# Exploring a nanobody interface with the GCN5 N-acetyltransferase

The starting design was a 113-residue nanobody aimed at the N-acetyltransferase GCN5 of Streptococcus pseudoporcinus.

Target sequence: MGHVTVFAEDADKTEGSFACMVVIRELDSSEVDRVAEIWLKMNKITHDYIDSSFWDKNLAEVRSQFLESEIYVAVDKQNICGFIGLTGEFVAGLFVETHYQSKGIGKQLLNTAKHYHTHLDLHVYSANQKAIKFYLSQGFEIDSVGVDASTNQKEYLLSW

Starting nanobody: QVQLQESGGGLVQAGGSLRLSCAASGNVRDTAAIGWYRQAPGKEREFVAAIRFWGPPYYADSVKGRFTISRDNAKNTVYLQMNSLKPEDTAVYYCASWGDLYWGQGTQVTVSS

A model of the two together, with the target as the first chain:
């Protein structure tokens, strides 16, 4: 089950003046393999109960989805350290590399999506309290509740 | 409102293959995750496989290694490739949107010995 992966910290630790000095820009098509690497690494960390070769097998399909997605990257000294991806108004993923977390990069990426969209939707497992707290702090509200039949886990549809 | 339309069912010999399609329309927040389910006569509906944007597919243990779920975003269509079919795979197959809120009408799959 792929979820919107969000680095979520206590909101007071990521607020305001501590924002990391990164450049946010659109993904260049030559950089798709770099964001695919981040996607792969962060999902292996988050979903360690799944055999890691499974993620490798799915990389090609997900890579093709990146080419069809609206993606913004966070760049520190030419190093992509995080990204957000959308299909229409739906946030398909928000990823920040471990060493760059708690520096406000997730907020900067989300704010970029808000600049270009008047409405955003995403799914998040109810068990992922850090991600939920982050999105609520960013003005999202719980729209509805569903159960993921494959995992029998409760999910929220969050909307901004 | 989401609309889901299954196709590709039919009669096939054991050991054979079929490919099911689920054509979806509607708000992407409901179609970002699509699942396949099946219901055999006299049994409860059971989960088969699911796929969502930017995520790995997930399979019930009974179909792992034989079935493959995939997605074509340009066509907004989810596929279920069913290989090495067995008589116990005989069922009506349904696709469903996120949270099981919207369902297709189903397509019959019959596997004969």
């Amino acid at each position: 089950m792929g979820h919107v992966t969000v680095f979520a910290e206590d909101a007071d630790k990521t607020e305001g003046s501590f924002a990391c000095m990164v450049v946010i820009r659109e993904l260049d098509s030559s950089e798709v393999d770099r964001v695919a690497e981040i996607w792969l690494k962060m999902n292996k960390i988050t979903h360690d109960y799944i055999d890691s070769s499974f993620w490798d097998k799915n990389l090609a399909e997900v890579r093709s989805q990146f080419l069809e997605s609206e993606i913004y990257v966070a760049v520190d000294k030419q190093n992509i350290c995080g990204f957000i991806g959308l299909t229409g108004e739906f946030v398909a993923g928000l990823f920040v590399e471990t060493h760059y977390q708690s520096k406000g990069i997730g907020k900067q990426l989300l704010n970029t999506a808000k600049h270009y969209h008047t409405h955003l939707d995403l799914h998040v497992y109810s068990a992922n309290q850090k991600a939920i707290k982050f999105y609520l702090s960013q003005g999202f509200e719980i729209d509805s509740v569903g159960v993921d039949a494959s995992t029998n886990q409760k999910e929220y549809l969050l909307s901004w | 409102q989401v609309q889901l339309q299954e196709s590709g069912g039919g009669l096939v010999q054991a050991g054979g293959s079929l490919r099911l399609s689920c054509a979806a329309s509607g708000n992407v927040r409901d179609t970002a995750a699509i699942g396949w389910y099946r219901q055999a006569p006299g049994k409860e509906r059971e989960f088969v496989a699911a796929i969502r944007f930017w995520g790995p597919p997930y399979y019930a243990d009974s179909v792992k290694g034989r079935f493959t779920i995939s997605r074509d975003n340009a066509k907004n269509t989810v596929y279920l490739q069913m290989n090495s079919l067995k008589p116990e795979d005989t069922a009506v197959y349904y696709c469903a949107s996120w949270g099981d809120l919207y369902w297709g009408q189903g397509t019959q799959v019959t596997v004969s010995s």

Numbering runs sequentially along each chain, without an antibody scheme. All structures and binding effects here were computed, not measured.

The nanobody's CDR2 loop set Trp54 in a largely hydrophobic pocket lined by target Phe66, Ile71, Phe83, Ala92 and Phe95. Nearby, binder Arg52 formed salt bridges with target Asp148 and Glu155. In CDR1, Arg29 paired with target Asp121 and Asp143, while Trp98 in CDR3 lay across target strands around His123 and Val145.

A script made each candidate by substituting residues in the template, the best nanobody so far.

## Arg29 to Lys, Trp54 to Met, Gly55 to Leu

With these substitutions, predicted binding got worse. Lys29 lost the salt bridges to target Asp121 and Asp143, and the slimmer Met54 touched less of the pocket. Leu55 reached target Trp55, apparently without compensating.

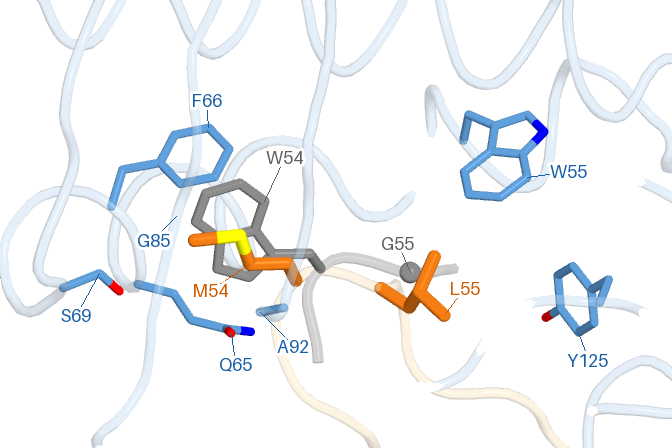
Trp54 to Met and Gly55 to Leu near target Trp55, Phe66 and Ala92, with old side chains gray, new ones orange and target residues blue. Each close-up shows one of several predicted models, with close polar atoms joined by dashes; the discussion ignores those that don't recur across predictions.

## Arg52 to Glu, Trp54 to Asp, Tyr58 to Ile

Incorporating this trio sharply reduced predicted affinity and left no reliable binding pose. In the old arrangement, Glu52 would face the target's acidic Asp148 and Glu155, and Asp54 would bury a charge in the greasy pocket. Either could be costly.

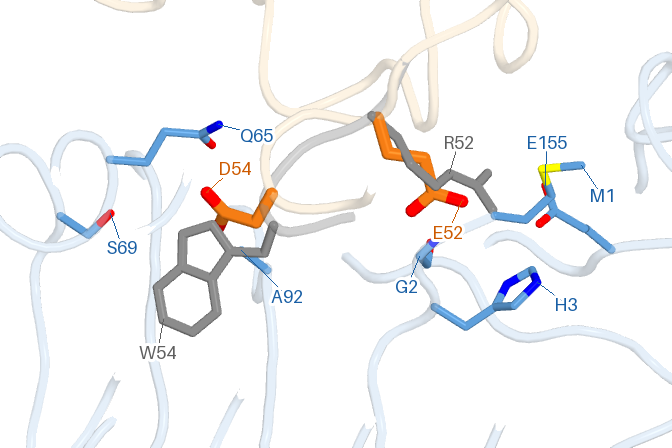
Trp54 to Asp and Arg52 to Glu, overlaid on the earlier pose, near target Ser69, Ala92 and Glu155.

## Ala32 to Lys, Pro56 to Leu, Gly99 to Leu

This variant was modelled as a far worse binder than the template and could not be placed confidently. Ala32 had touched target Phe90, and Pro56 target Phe54 and Trp55. Larger side chains may have crowded the interface, and replacing proline and glycine may have reshaped the loops.

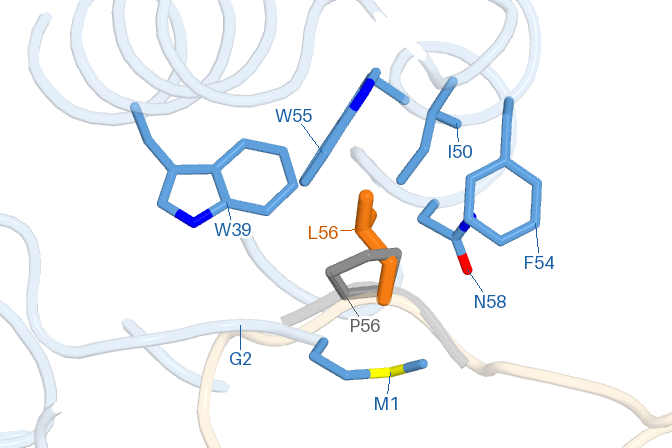
Pro56 to Leu, overlaid on the earlier pose, near target Trp39, Phe54 and Trp55.

## Ala32 to Arg, Phe53 to Leu, Pro57 to Arg

Once these were adopted, the nanobody was expected to bind much more loosely, with its position uncertain. Ala32 and Phe53 had both rested against target Phe90, and Pro57 against target Asn58. A long, charged residue at 32 was again a suspect, though never tested alone.

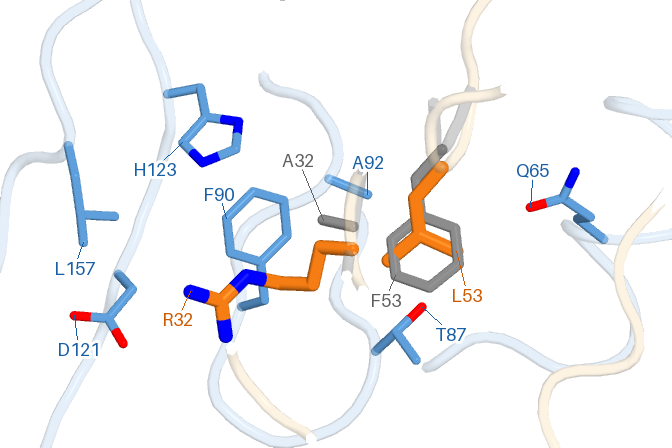
Phe53 to Leu and Ala32 to Arg near target Thr87, Phe90 and His123.

## Ile51 to Glu, Arg52 to Leu, Pro56 to Glu

Here, computed binding got far worse, and no dependable pose emerged. Leu52 could not replace arginine's salt bridges. In the old pose, Glu51 would sit near target Glu61 and Glu56 against aromatic rings, both plausibly unfavorable.

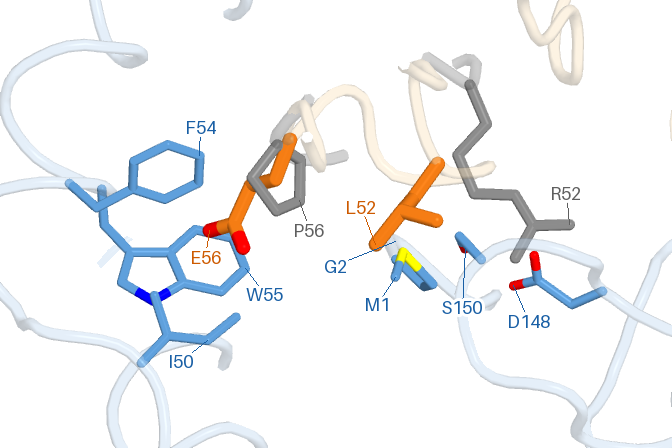
Arg52 to Leu and Pro56 to Glu, overlaid on the earlier pose, near target Phe54, Trp55 and Asp148.

## Val28 to Thr, Tyr58 to His

Incorporating this pair boosted predicted affinity. Thr28, similar in shape to valine, kept the contact with target Phe90. His58 stayed against target Ser150 and also reached the target's N-terminal Met1, a possible source of the gain. Both were carried into the new template.

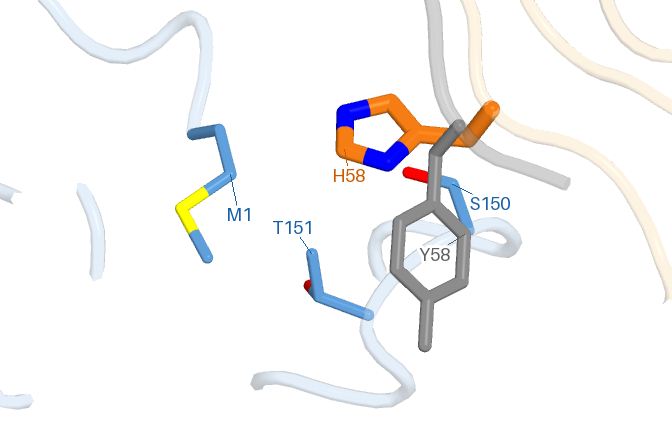
Tyr58 to His near target Met1, Ser150 and Thr151.

## Arg52 to His, Pro56 to Ile, Pro57 to Gly

This variant was predicted to be a worse binder than the template. His52 kept a hydrogen bond that arginine now made to target His123, but lost both salt bridges. Ile56 reached target Trp39 and Gly57's backbone bonded to target Asn58, though removing the prolines may have loosened the loop.

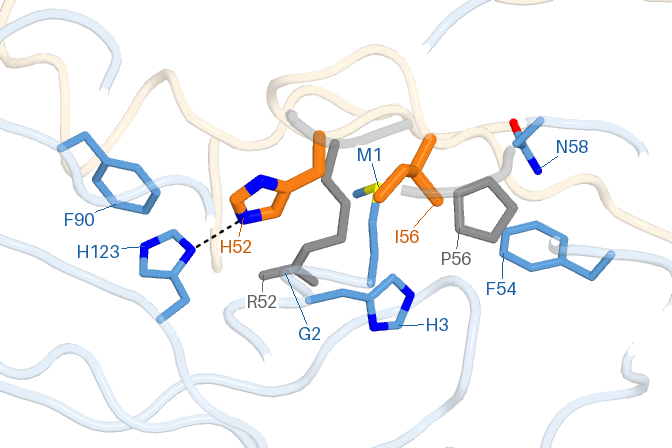
Arg52 to His and Pro56 to Ile near target Phe54, Phe90 and His123.

## Ala32 to Ser, Arg52 to His

With these adopted, the modelled nanobody bound more loosely. Ser32 still touched target Phe90, but His52, shorter than arginine and mostly neutral, again gave up the salt bridges. Binder Asp72 also came close to target Glu68, a potentially repulsive pairing.

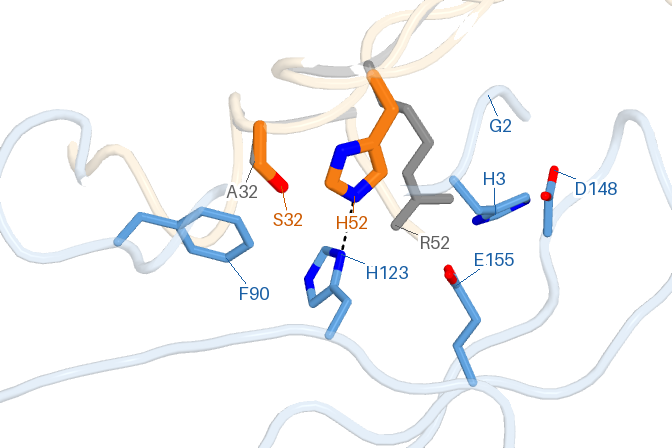
Arg52 to His and Ala32 to Ser near target Phe90, Asp148 and Glu155.

## Trp54 to Phe, Gly55 to Ala, Leu101 to Arg

When it came to this trio, predicted binding got better. Phe54 touched less of the pocket than tryptophan but kept an aromatic ring against target Phe66 and the backbone hydrogen bonds with target Trp39 and Gln65. Ala55 gained contact with target His3, and Arg101 hydrogen-bonded to target Ser144. All three joined the template, their separate contributions unresolved.

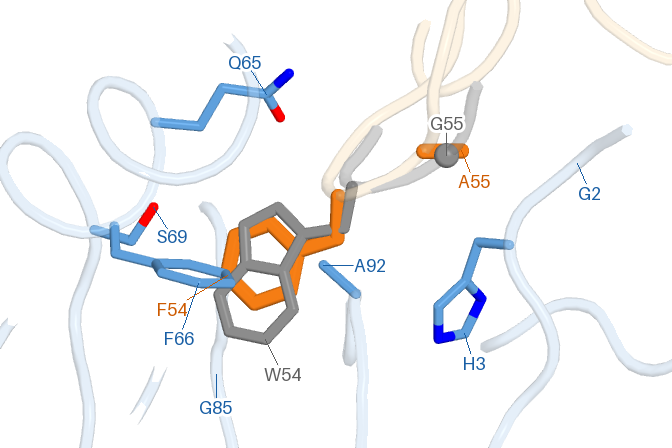
Trp54 to Phe and Gly55 to Ala near target His3, Gln65 and Phe66.

## Asn27 to Gln, Arg101 to Leu

Incorporating these left predicted affinity about the same, so the template stayed. Gln27 lost a marginal contact with target Asp121, and Leu101 lost the bond to target Ser144. This suggested that the previous gain owed more to positions 54 and 55 than to Arg101.

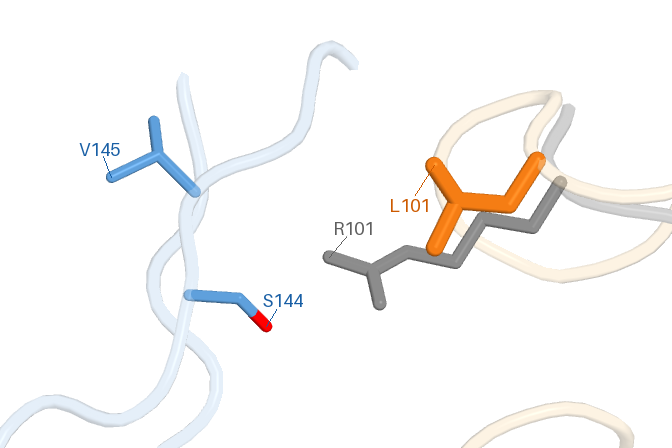
Arg101 to Leu near target Ser144 and Val145.

## Arg52 to Lys, Arg101 to Glu

This variant was computed to be a worse binder than the template. Lys52 preserved the salt bridges but lost contact with target His3 and His123, while Glu101 made no lasting contact. Binder Arg29 also lost hydrogen bonds. Positive charge alone may not replace arginine's broad, hydrogen-bonding tip.

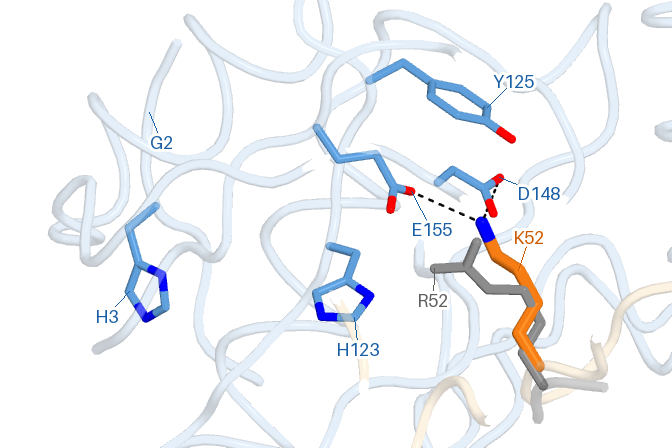
Arg52 to Lys near target His123, Asp148 and Glu155.

## His58 to Glu, Asp100 to Pro

Once these were adopted, the nanobody was expected to bind more tightly. Glu58 kept a hydrogen bond to the backbone of target Met1, lost one to Ser150, and nestled against the target's Met1 and His3. Pro100 only grazed target Val147, but neighboring binder Gly99 gained a backbone-to-backbone hydrogen bond with it, perhaps because proline steadied CDR3. Both entered the template.

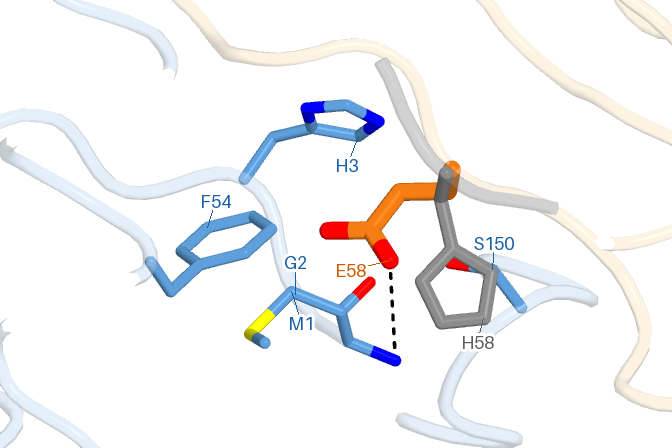
His58 to Glu near target Met1, His3 and Ser150.

## Phe54 to Val, Glu58 to Asp

With this pair, predicted binding got far worse. Val54 kept its backbone bonds but filled less of the pocket. The shorter Asp58 bonded to target Ser150, but lost the target's N-terminus and sat near its Asp148, where like charges could repel.

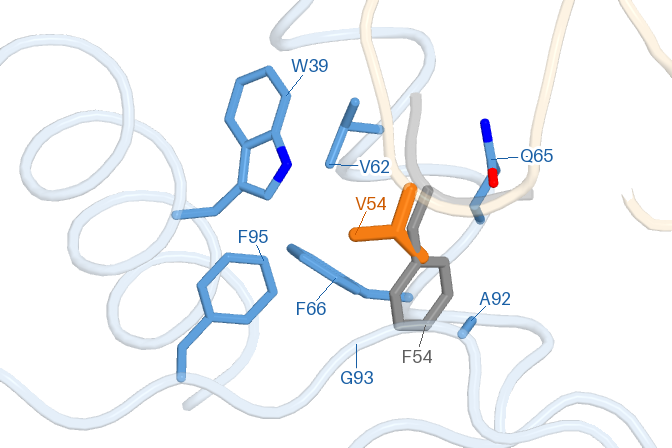
Phe54 to Val near target Gln65, Phe66 and Ala92.

## Phe54 to Trp, Trp98 to Phe

Incorporating these greatly reduced modelled affinity. Trp54 recovered its original pocket contacts. Phe98 kept the same neighbors but, lacking tryptophan's ring NH, lost the hydrogen bond to target Glu155. Binder Arg29 also lost contacts. Since earlier templates had accommodated Trp54, position 98 was the likelier cause.

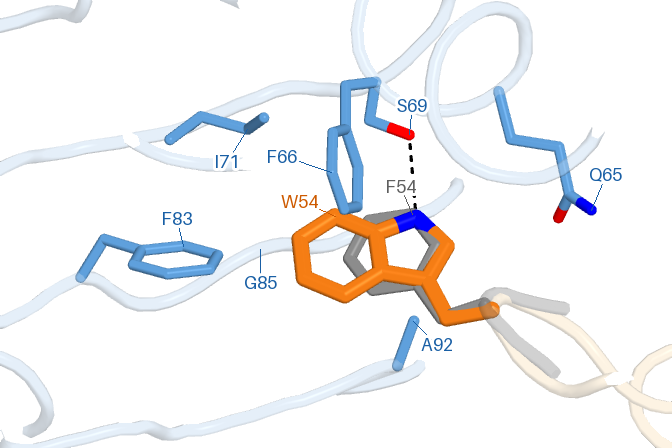
Phe54 to Trp near target Phe66, Ile71 and Phe83.

## Arg52 to Tyr, Phe54 to Ile

This variant was predicted to be a far worse binder than the template, with no trustworthy pose. It removed both the charge facing target Asp148 and Glu155 and the ring in the pocket, so either loss could have been responsible.

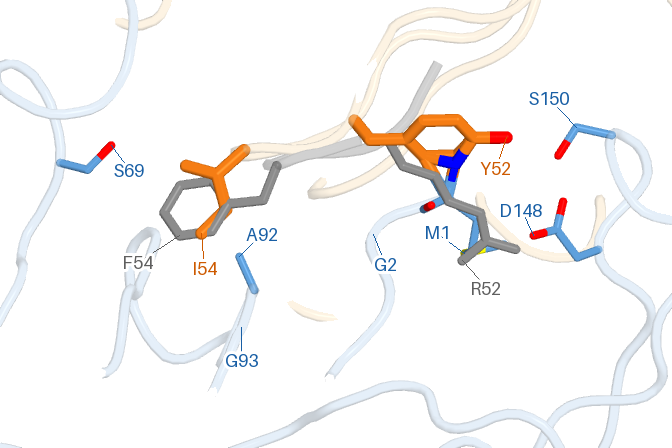
Phe54 to Ile and Arg52 to Tyr near target Ser69, Ala92 and Asp148.

## Phe53 to Val, Pro57 to Asp

With these adopted, the computed complex was much looser. Val53 traded target Thr87 for Phe90 and Ala92, while Asp57, like proline, only brushed the target. The contacts did not explain so large a drop, and altered loop shape was one possibility.

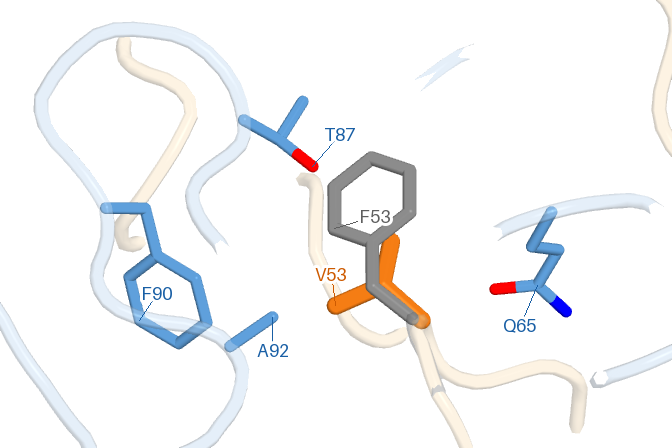
Phe53 to Val near target Thr87, Phe90 and Ala92.

## Phe54 to Tyr, Pro57 to Trp

Here, predicted binding got worse despite new contacts. Tyr54 hydrogen-bonded to target Ser69, and Trp57 leaned on target Asn58 and Glu61. However, binder Tyr37, Pro56 and Glu58 each lost contact with a neighbor on the target, suggesting that the added bulk shifted the fit.

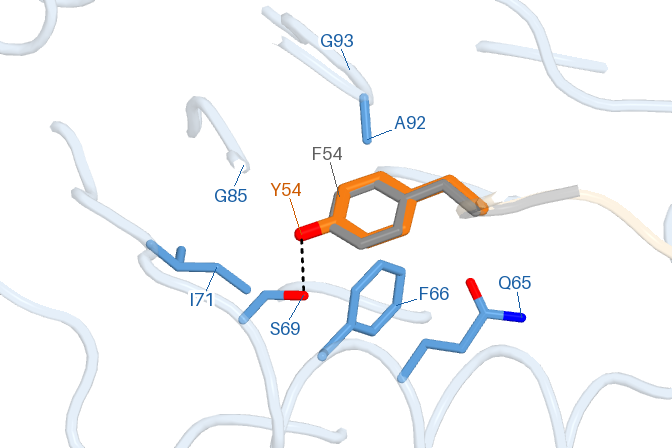
Phe54 to Tyr near target Phe66, Ser69 and Gly93.

## Ile51 to His, Pro56 to Gln

Incorporating this pair sharply reduced predicted affinity. His51 remained peripheral. Gln56 still touched target Phe54 and Trp55, but lost proline's contacts with target Trp39 and Asn58 and its backbone bond to target His3. A flexible, polar side chain probably suited this aromatic patch less well.

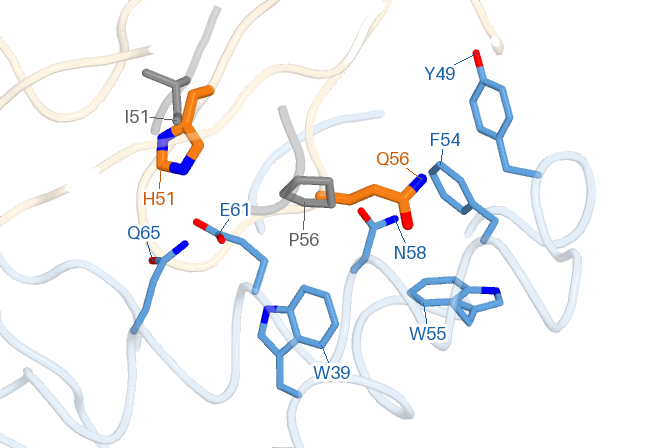
Pro56 to Gln and Ile51 to His near target Trp39, Trp55 and Glu61.

## What the predictions favor

The best design came from the His58 to Glu, Asp100 to Pro candidate. It carried Thr28, Phe54, Ala55, Glu58, Pro100 and Arg101, and was predicted to bind far better than the starting nanobody, with a confidently modelled interface.

Final nanobody: QVQLQESGGGLVQAGGSLRLSCAASGNTRDTAAIGWYRQAPGKEREFVAAIRFFAPPEYADSVKGRFTISRDNAKNTVYLQMNSLKPEDTAVYYCASWGPRYWGQGTQVTVSS

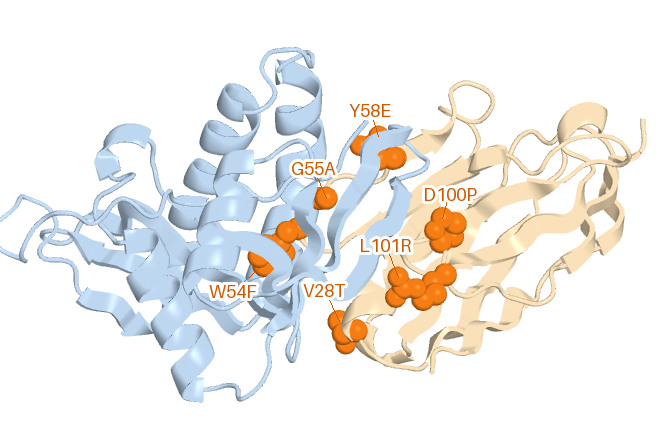
The final complex, with the target pale blue, the binder pale orange and side chains that differ from the start as orange spheres.

Because substitutions came in groups, preferences at single positions are inferences. The predictions favor an aromatic ring at binder position 54, with phenylalanine in the best design, and compact Ala55 and Pro56 beside it. They favor arginines at 29 and 52 facing the target's acidic pairs, and Trp98 lying across its strands and bonding to its Glu155. Glu58 appears suited to reaching the target's N-terminus, and Pro100 may help binder Gly99 pair with the target's backbone. Position 101 seems less important.

The predictions argue against small or charged residues in the pocket, long charged side chains at 32, an acid at 58 too short to reach the N-terminus, and replacing Arg52, Phe53 or the CDR2 prolines. Extra contacts did not reliably improve predicted binding when existing ones were lost.